Client: The target is a type II toxin-antitoxin system RelE/ParE family toxin from the Terrabacteria group.

Target sequence: MDKTYNLDILPPAQAELEEIARVHMALSGVQSARRITDKIYDAMEQLMCFPLSGPPIRDDLLSAAGYRYILASKYLIIYRLLGDTIVIYHIAHGATDYPKLLKTSFFE

Starting nanobody: QLQLVESGGGLVQAGGSLRLSCTASGSTLMMGWFRQGPGKEREFVAVISRSGRNAWYVDSVKGRFTISRDNAKNTLYLQMNSLKSEDTAVYYCAARVSYTNKYDYWGKGTRVTVSS

Backbone model:
């Protein structure tokens, strides 16, 4: 590894990250919100070093389009490597139907 | 503009240890150490997450080098143990202040010489 990649957190993922932080703040206070935010950023930073470290999404259409994921705590970080950039599409709770979420946003 | 100042380089016998430091003039995201040996291209050594909780190393230094950071002091460290002659290089501190800008900030480097 001779460089780090760029990271582009798309607006839906930015909103999801803010909501995750807000929920943790409301339920468990500032330390909980900081800890989950750090975990999510640490995971995204891992992708900047190892862009292919996340497995392909378990959906044939989305996997063929290059969608991958990694986990941070209970949250999935859904991304693609496009050129030199890690593009973050969603940061969703692991119970979320993220294949439907992605297809609804871009393919409906 | 962010400034990075390395220190701690020097001459050491093989098997010895050195600790490098790098002080940043402000807050950073990821930080790392790179090195350039004589006649070689600059190579990755270690990178640490902005939180300091995750670190990644080139295989040749795993188990011998430890990267760490103290965010209260804006300081990055590299503890280098069991040094080998192959570790002889100028060591550079690097930092990012943005995920979406391609600008990286670099120190001027500190020389490490490992005598065999």
């Amino acid at each position: 590894m001779d460089k780090t990649y760029n990271l582009d957190i798309l607006p839906p993922a930015q909103a999801e990250l803010e909501e995750i932080a807000r929920v943790h703040m409301a339920l468990s206070g500032v330390q909980s919100a900081r800890r989950i935010t750090d975990k999510i950023y640490d995971a995204m930073e891992q992708l900047m070093c190892f862009p292919l470290s996340g497995p392909p999404i378990r959906d044939d259409l989305l996997s063929a389009a290059g969608y991958r994921y990694i986990l941070a705590s209970k949250y999935l970080i859904i991304y693609r490597l496009l050129g030199d950039t890690i593009v973050i599409y969603h940061i969703a709770h692991g119970a979320t139907d993220y294949p439907k979420l992605l297809k609804t946003s871009f393919f409906e | 503009q962010l400034q990075l100042v390395e220190s701690g380089g020097g001459l050491v016998q093989a098997g010895g240890s050195l600790r490098l430091s790098c002080t940043a003039s402000g807050s950073t995201l990821m930080m790392g150490w790179f090195r350039q040996g004589p006649g070689k291209e600059r190579e990755f050594v270690a990178v640490i997450s902005r939180s300091g909780r995750n670190a990644w190393y080139v295989d040749s230094v795993k188990g011998r080098f430890t990267i760490s950071r103290d965010n209260a002091k804006n300081t990055l460290y590299l503890q280098m143990n069991s040094l080998k002659s192959e570790d002889t290089a100028v060591y550079y501190c690097a930092a990012r202040v943005s995920y979406t800008n391609k600008y990286d900030y670099w120190g001027k480097g500190t020389r490490v010489t490992v005598s065999s």

Consultant: All structures and binding effects here are computed, not measured.

Client: The first step makes Asn54→Arg and Tyr99→Gly in the binder. Asn54 grazes target Asp42. Tyr99 lies against target Leu7, Tyr41, Glu45 and Met48, hydrogen-bonds to Glu45 and pairs backbones with Leu7. What happens?

Consultant: The variant is predicted to bind more weakly and has no reliable pose. Losing the ring probably matters, though the two mutations cannot be separated.

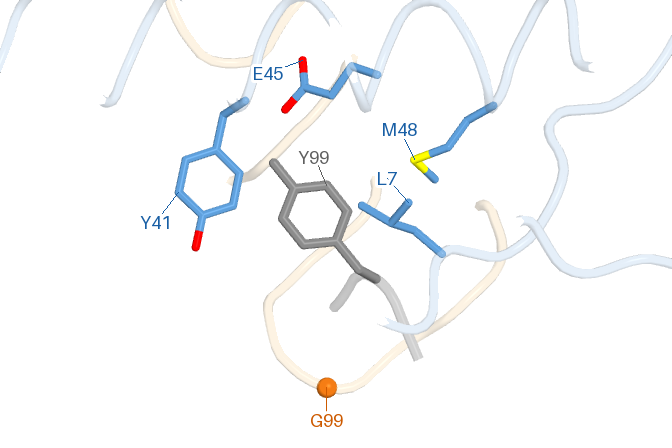
Tyr99→Gly laid onto the parent's pose, with the old side chain gray, the new residue orange, and target Leu7, Tyr41, Glu45 and Met48 blue. Only one of the repeated predictions is pictured each time, with dashes for its possible hydrogen bonds; the text counts only contacts that most of the models share.

Client: What about Tyr103→Phe, where the binder's tyrosine has no steady target contact?

Consultant: Predicted affinity is about the same, so the start remains the parent. Phenylalanine only brushes target Thr4, and the hydroxyl seems dispensable.

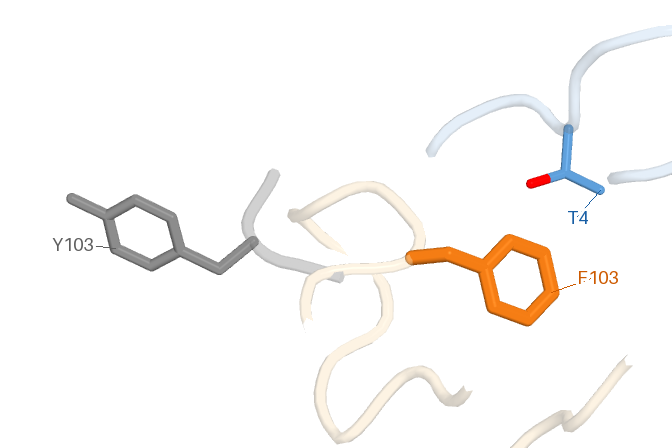
Tyr103→Phe near target Thr4, with the parent laid onto the new pose.

Client: And Thr100→Leu with Asn101→Arg? The old residues lightly touch target Leu7 and Asn6, respectively.

Consultant: This pair is predicted to bind more tightly and is carried forward. Leu100 rests against target Asp8, while Arg101 still only grazes Asn6. Binder Arg50 and Arg96 lose their packing against target Glu45 and Met48, respectively. Leucine's longer reach may help, but neither mutation is isolated.

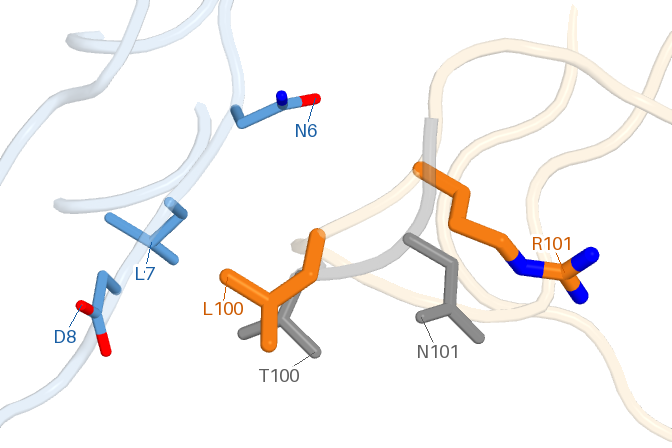
Thr100→Leu and Asn101→Arg beside target Asn6, Leu7 and Asp8.

Client: Tyr99→Ile replaces the ring lying against target Leu7, Tyr41, Glu45 and Met48. How does it fare?

Consultant: Predicted affinity is far lower, and no dependable pose emerges. A shorter, branched side chain probably cannot cover this patch as a broad ring does.

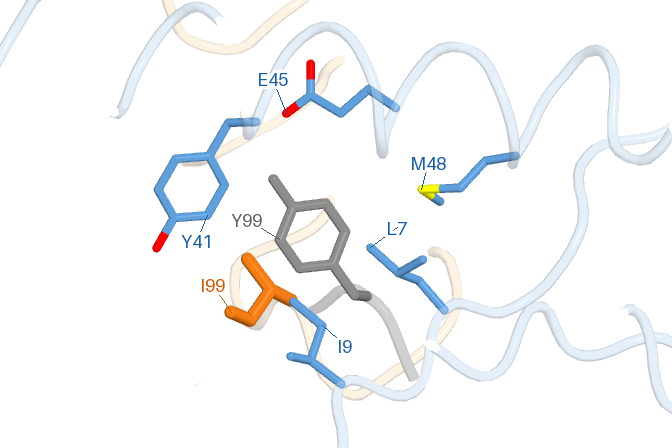
Tyr99→Ile among target Leu7, Ile9, Tyr41, Glu45 and Met48.

Client: Next come Met30→Phe and Arg50→Glu. Met30 contacts target Glu45 and Met48. Arg50 forms a salt bridge with target Asp38, leans on Tyr41 and has a backbone hydrogen bond to Glu45.

Consultant: The calculation strongly disfavors the pair and cannot place the binder reliably. Glutamate may be repelled by this acidic helix, and the rigid phenylalanine could also fit poorly.

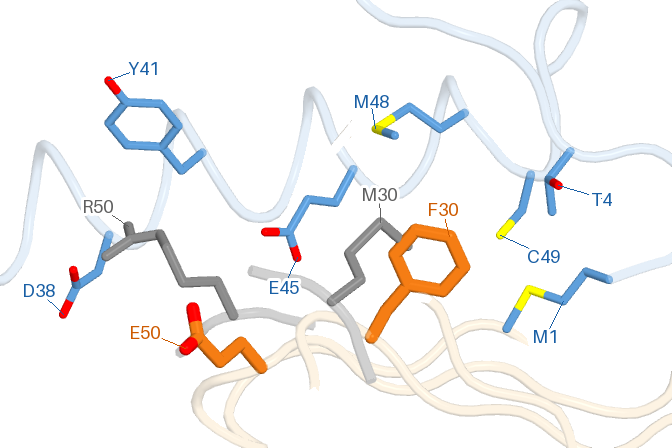
Met30→Phe and Arg50→Glu with target residues including Asp38, Tyr41, Glu45 and Met48.

Client: What of Ser49→Lys with Leu100→Gln? In this parent, Ser49 skims target Asp42 and Glu45, and Leu100 meets target Asp8.

Consultant: It is predicted to bind much worse, with no trustworthy pose. Lysine's charge should suit the nearby acids, so its length may be the difficulty, but this step cannot assign blame.

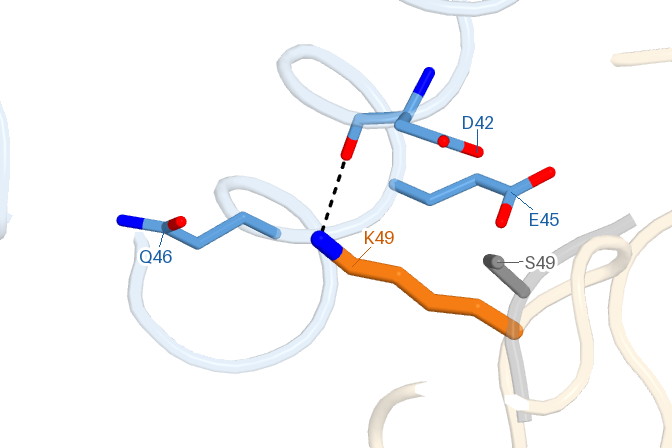
Ser49→Lys near target Asp42, Glu45 and Gln46.

Client: How about Arg50→Asn and Ser51→Asn? Arg50 pairs with target Asp38, and Ser51 hydrogen-bonds to target Asp42.

Consultant: Predicted affinity is much lower, and the binder's placement is uncertain. Asparagine lacks arginine's charge and reach and is bulkier than serine; either could matter.

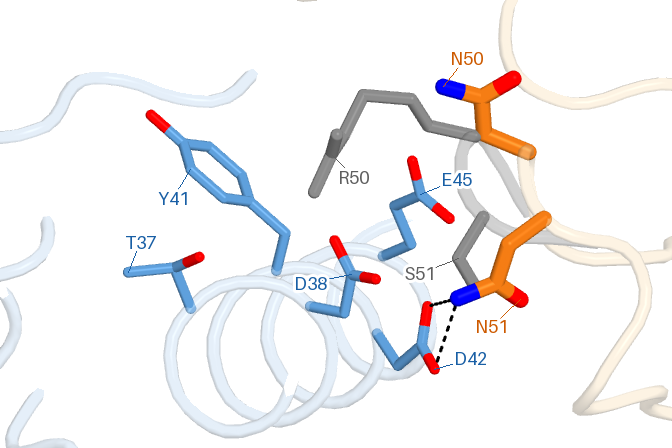
Arg50→Asn and Ser51→Asn beside target Thr37, Asp38, Tyr41, Asp42 and Glu45.

Client: Asn54→Val changes a residue that just reaches target Asp42. What follows?

Consultant: The calculation favors it, and it becomes the parent. Val54 sits against Asp42, and binder Arg96 regains its contact with target Met48. The compact valine probably fits the helix surface more snugly.

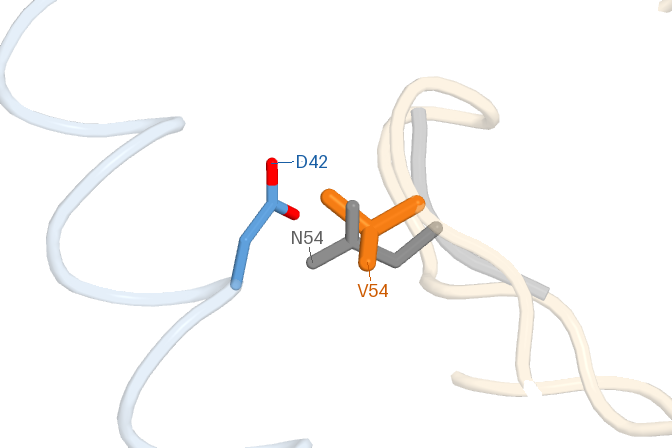
Asn54→Val next to target Asp42.

Client: And Arg50→Val with Ser51→Thr? Between them, the old residues engage target Asp38, Tyr41, Asp42 and Glu45.

Consultant: That variant is predicted to bind far more weakly and lacks a credible pose. Valine cannot form the salt bridge, and threonine's extra methyl may crowd the helix.

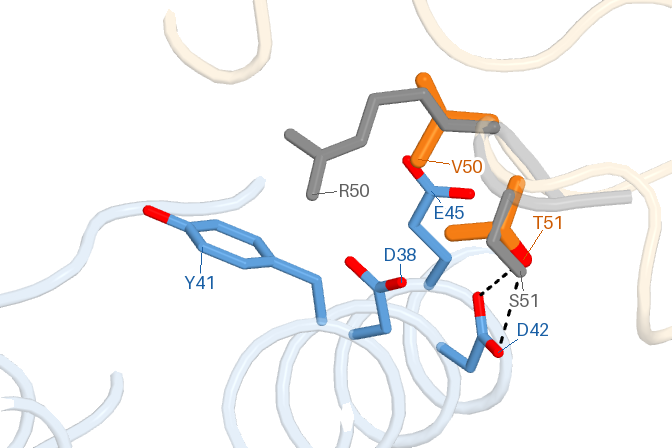
Arg50→Val and Ser51→Thr with target Asp38, Tyr41, Asp42 and Glu45.

Client: Another step combines Val47→Leu and Tyr99→Phe. Val47 touches target Cys49, while Tyr99 covers its patch and hydrogen-bonds to target Glu45.

Consultant: It is strongly disfavored by the calculation. Leu47 keeps Cys49 and adds target Met1, and binder Arg53 gains a salt bridge to target Asp38. Phe99 retains the packing and backbone pairing but loses the Glu45 bond. The smaller side chain at 99 or the larger one at 47 could be responsible; the contacts alone do not explain so large a drop.

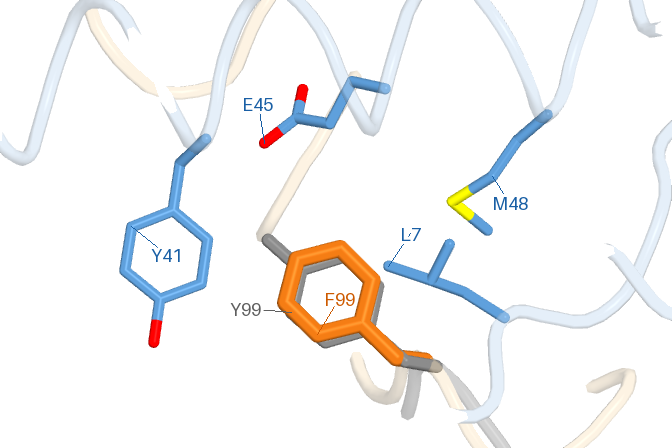
Tyr99→Phe among target Leu7, Tyr41, Glu45 and Met48.

Client: What about Ser51→His and Trp56→Tyr? Ser51 touches target Asp38 and bonds to Asp42, and Trp56 spans target Glu45, Gln46, Cys49 and Phe50.

Consultant: Predicted affinity is far lower. His51 hydrogen-bonds to Asp38 instead of Asp42, and binder Arg50 loses its salt bridge. Tyr56 bonds to Gln46 but gives up Glu45 and Cys49. Histidine may displace the arginine while the smaller ring at 56 covers less surface.

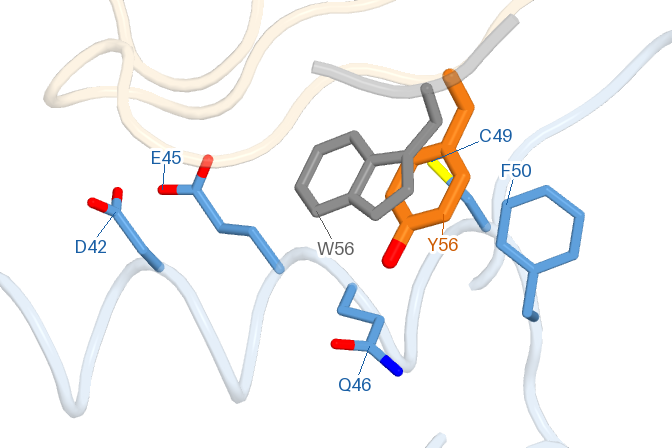
Trp56→Tyr beside target Asp42, Glu45, Gln46, Cys49 and Phe50.

Client: And Leu100→Phe, where leucine rests on target Asp8?

Consultant: It is predicted to bind about as well, so leucine stays. The ring touches target Leu7 as well as Asp8, with no evident benefit.

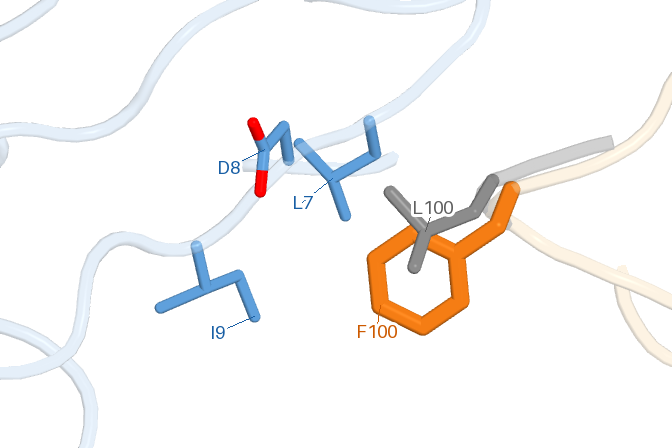
Leu100→Phe near target Leu7, Asp8 and Ile9.

Client: Next are Tyr99→Trp and Lys102→Pro. Tyr99 contacts target Leu7, Tyr41, Glu45 and Met48. Lys102 hydrogen-bonds to the backbone of target Thr4 and lies near target Lys3.

Consultant: The pair is predicted to bind better and gives the new parent. Trp99 keeps the packing and backbone pairing without the Glu45 hydrogen bond, so that bond appears inessential. Pro102 only skims target Thr4 and Asn6. A broader ring, relief of repulsion between the lysines, or both could explain the gain.

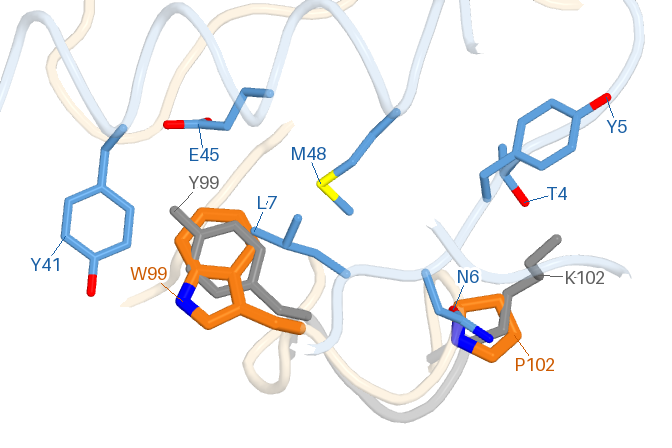
Tyr99→Trp and Lys102→Pro with target residues including Thr4, Asn6, Leu7, Tyr41, Glu45 and Met48.

Client: What does Trp56→Tyr do alone? The tryptophan still covers target Glu45, Gln46, Cys49 and Phe50.

Consultant: Predicted affinity is lower. Tyrosine keeps the other partners but misses Glu45, and binder Tyr103 loses its packing against target Thr4. Tryptophan's larger surface seems to suit this site.

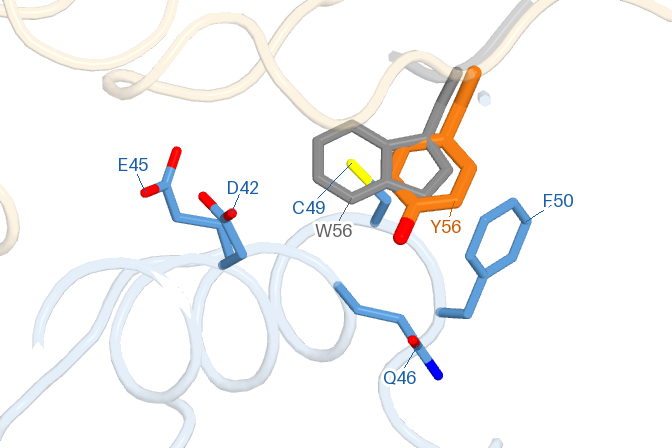
Trp56→Tyr near target Asp42, Glu45, Gln46, Cys49 and Phe50.

Client: How about Ser51→Phe with Pro102→Leu? Ser51 meets target Asp38 and Asp42, and Pro102 grazes target Thr4 and Asn6.

Consultant: This is predicted to bind much more weakly, without a settled pose. Phenylalanine cannot supply serine's hydrogen bond and probably lacks room, though leucine may contribute.

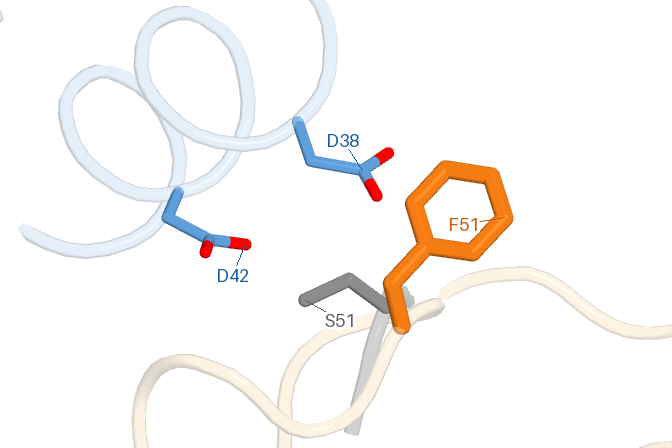
Ser51→Phe laid onto the parent's pose beside target Asp38 and Asp42.

Client: And Leu100→Gln alone? Leu100 touches target Asp8 and has a backbone hydrogen bond to target Asn6.

Consultant: Predicted affinity hardly changes, and the parent stays. Glutamine keeps the Asn6 bond and trades Asp8 packing for a bond to the backbone of target Leu7, while binder Arg96 loses target Met48. This tolerance suggests Ser49→Lys drove the earlier pair's loss, although the parent differs.

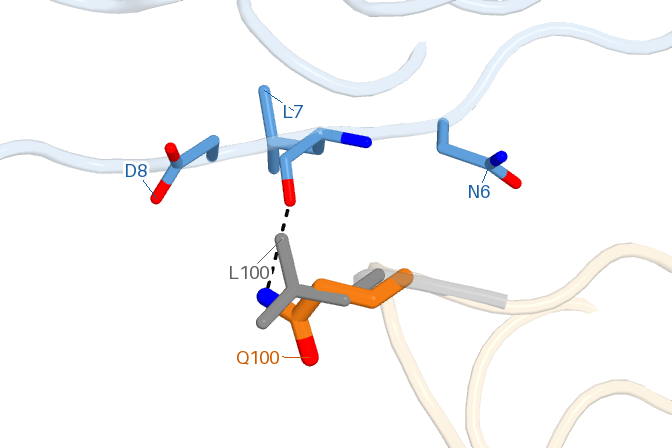
Leu100→Gln beside target Asn6, Leu7 and Asp8.

Client: What of Ser51→Pro, replacing the serine that touches target Asp38 and bonds to Asp42?

Consultant: The calculation heavily disfavors it and yields no reliable pose. Proline removes both the hydroxyl and the backbone NH, and may distort the loop.

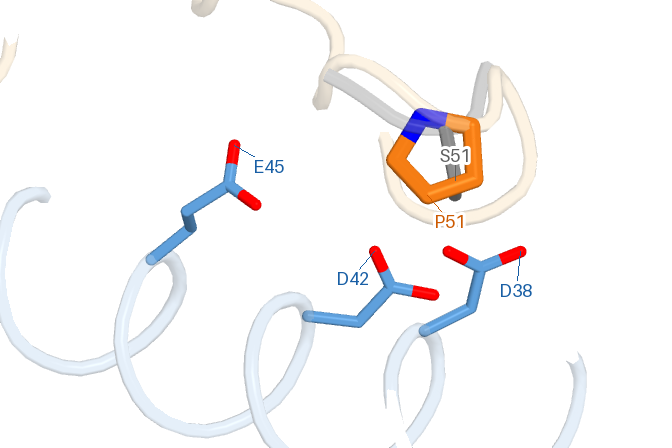
Ser51→Pro laid onto the parent's pose near target Asp38, Asp42 and Glu45.

Client: Which design comes out best?

Consultant: The one carrying Asn54→Val, Tyr99→Trp, Thr100→Leu, Asn101→Arg and Lys102→Pro. It is predicted to bind far better than the start, with moderate confidence in its modelled interface.

Its sequence: QLQLVESGGGLVQAGGSLRLSCTASGSTLMMGWFRQGPGKEREFVAVISRSGRVAWYVDSVKGRFTISRDNAKNTLYLQMNSLKSEDTAVYYCAARVSWLRPYDYWGKGTRVTVSS

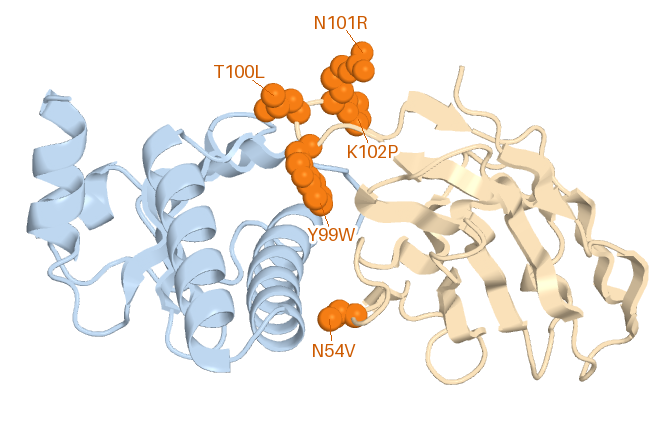
The whole final complex, with the target pale blue, the binder pale orange and side chains that differ from the start as orange spheres.

Client: So what does this target want from a binder?

Consultant: The predictions favor large aromatics at binder positions 99 and 56. Tryptophan or tyrosine at 99 covers target Leu7, Tyr41, Glu45 and Met48 while pairing backbones with Leu7, and Trp56 covers target Glu45, Gln46, Cys49 and Phe50.

Facing target Asp38 and Asp42, they favor a long, positive Arg50, small hydrogen-bonding serines at 49 and 51, and a compact valine at 54. Binder Met30, Phe44 and Arg96 add contacts, though none is varied alone. Position 100 accepts leucine, phenylalanine or glutamine, while Arg101 and Pro102, like Trp99, are favored only within paired mutations.

The clearest things to avoid are isoleucine at 99, proline at 51 and tyrosine at 56. Paired mutations also caution against replacing Arg50, enlarging Ser49 or Ser51, and putting glycine or phenylalanine at 99.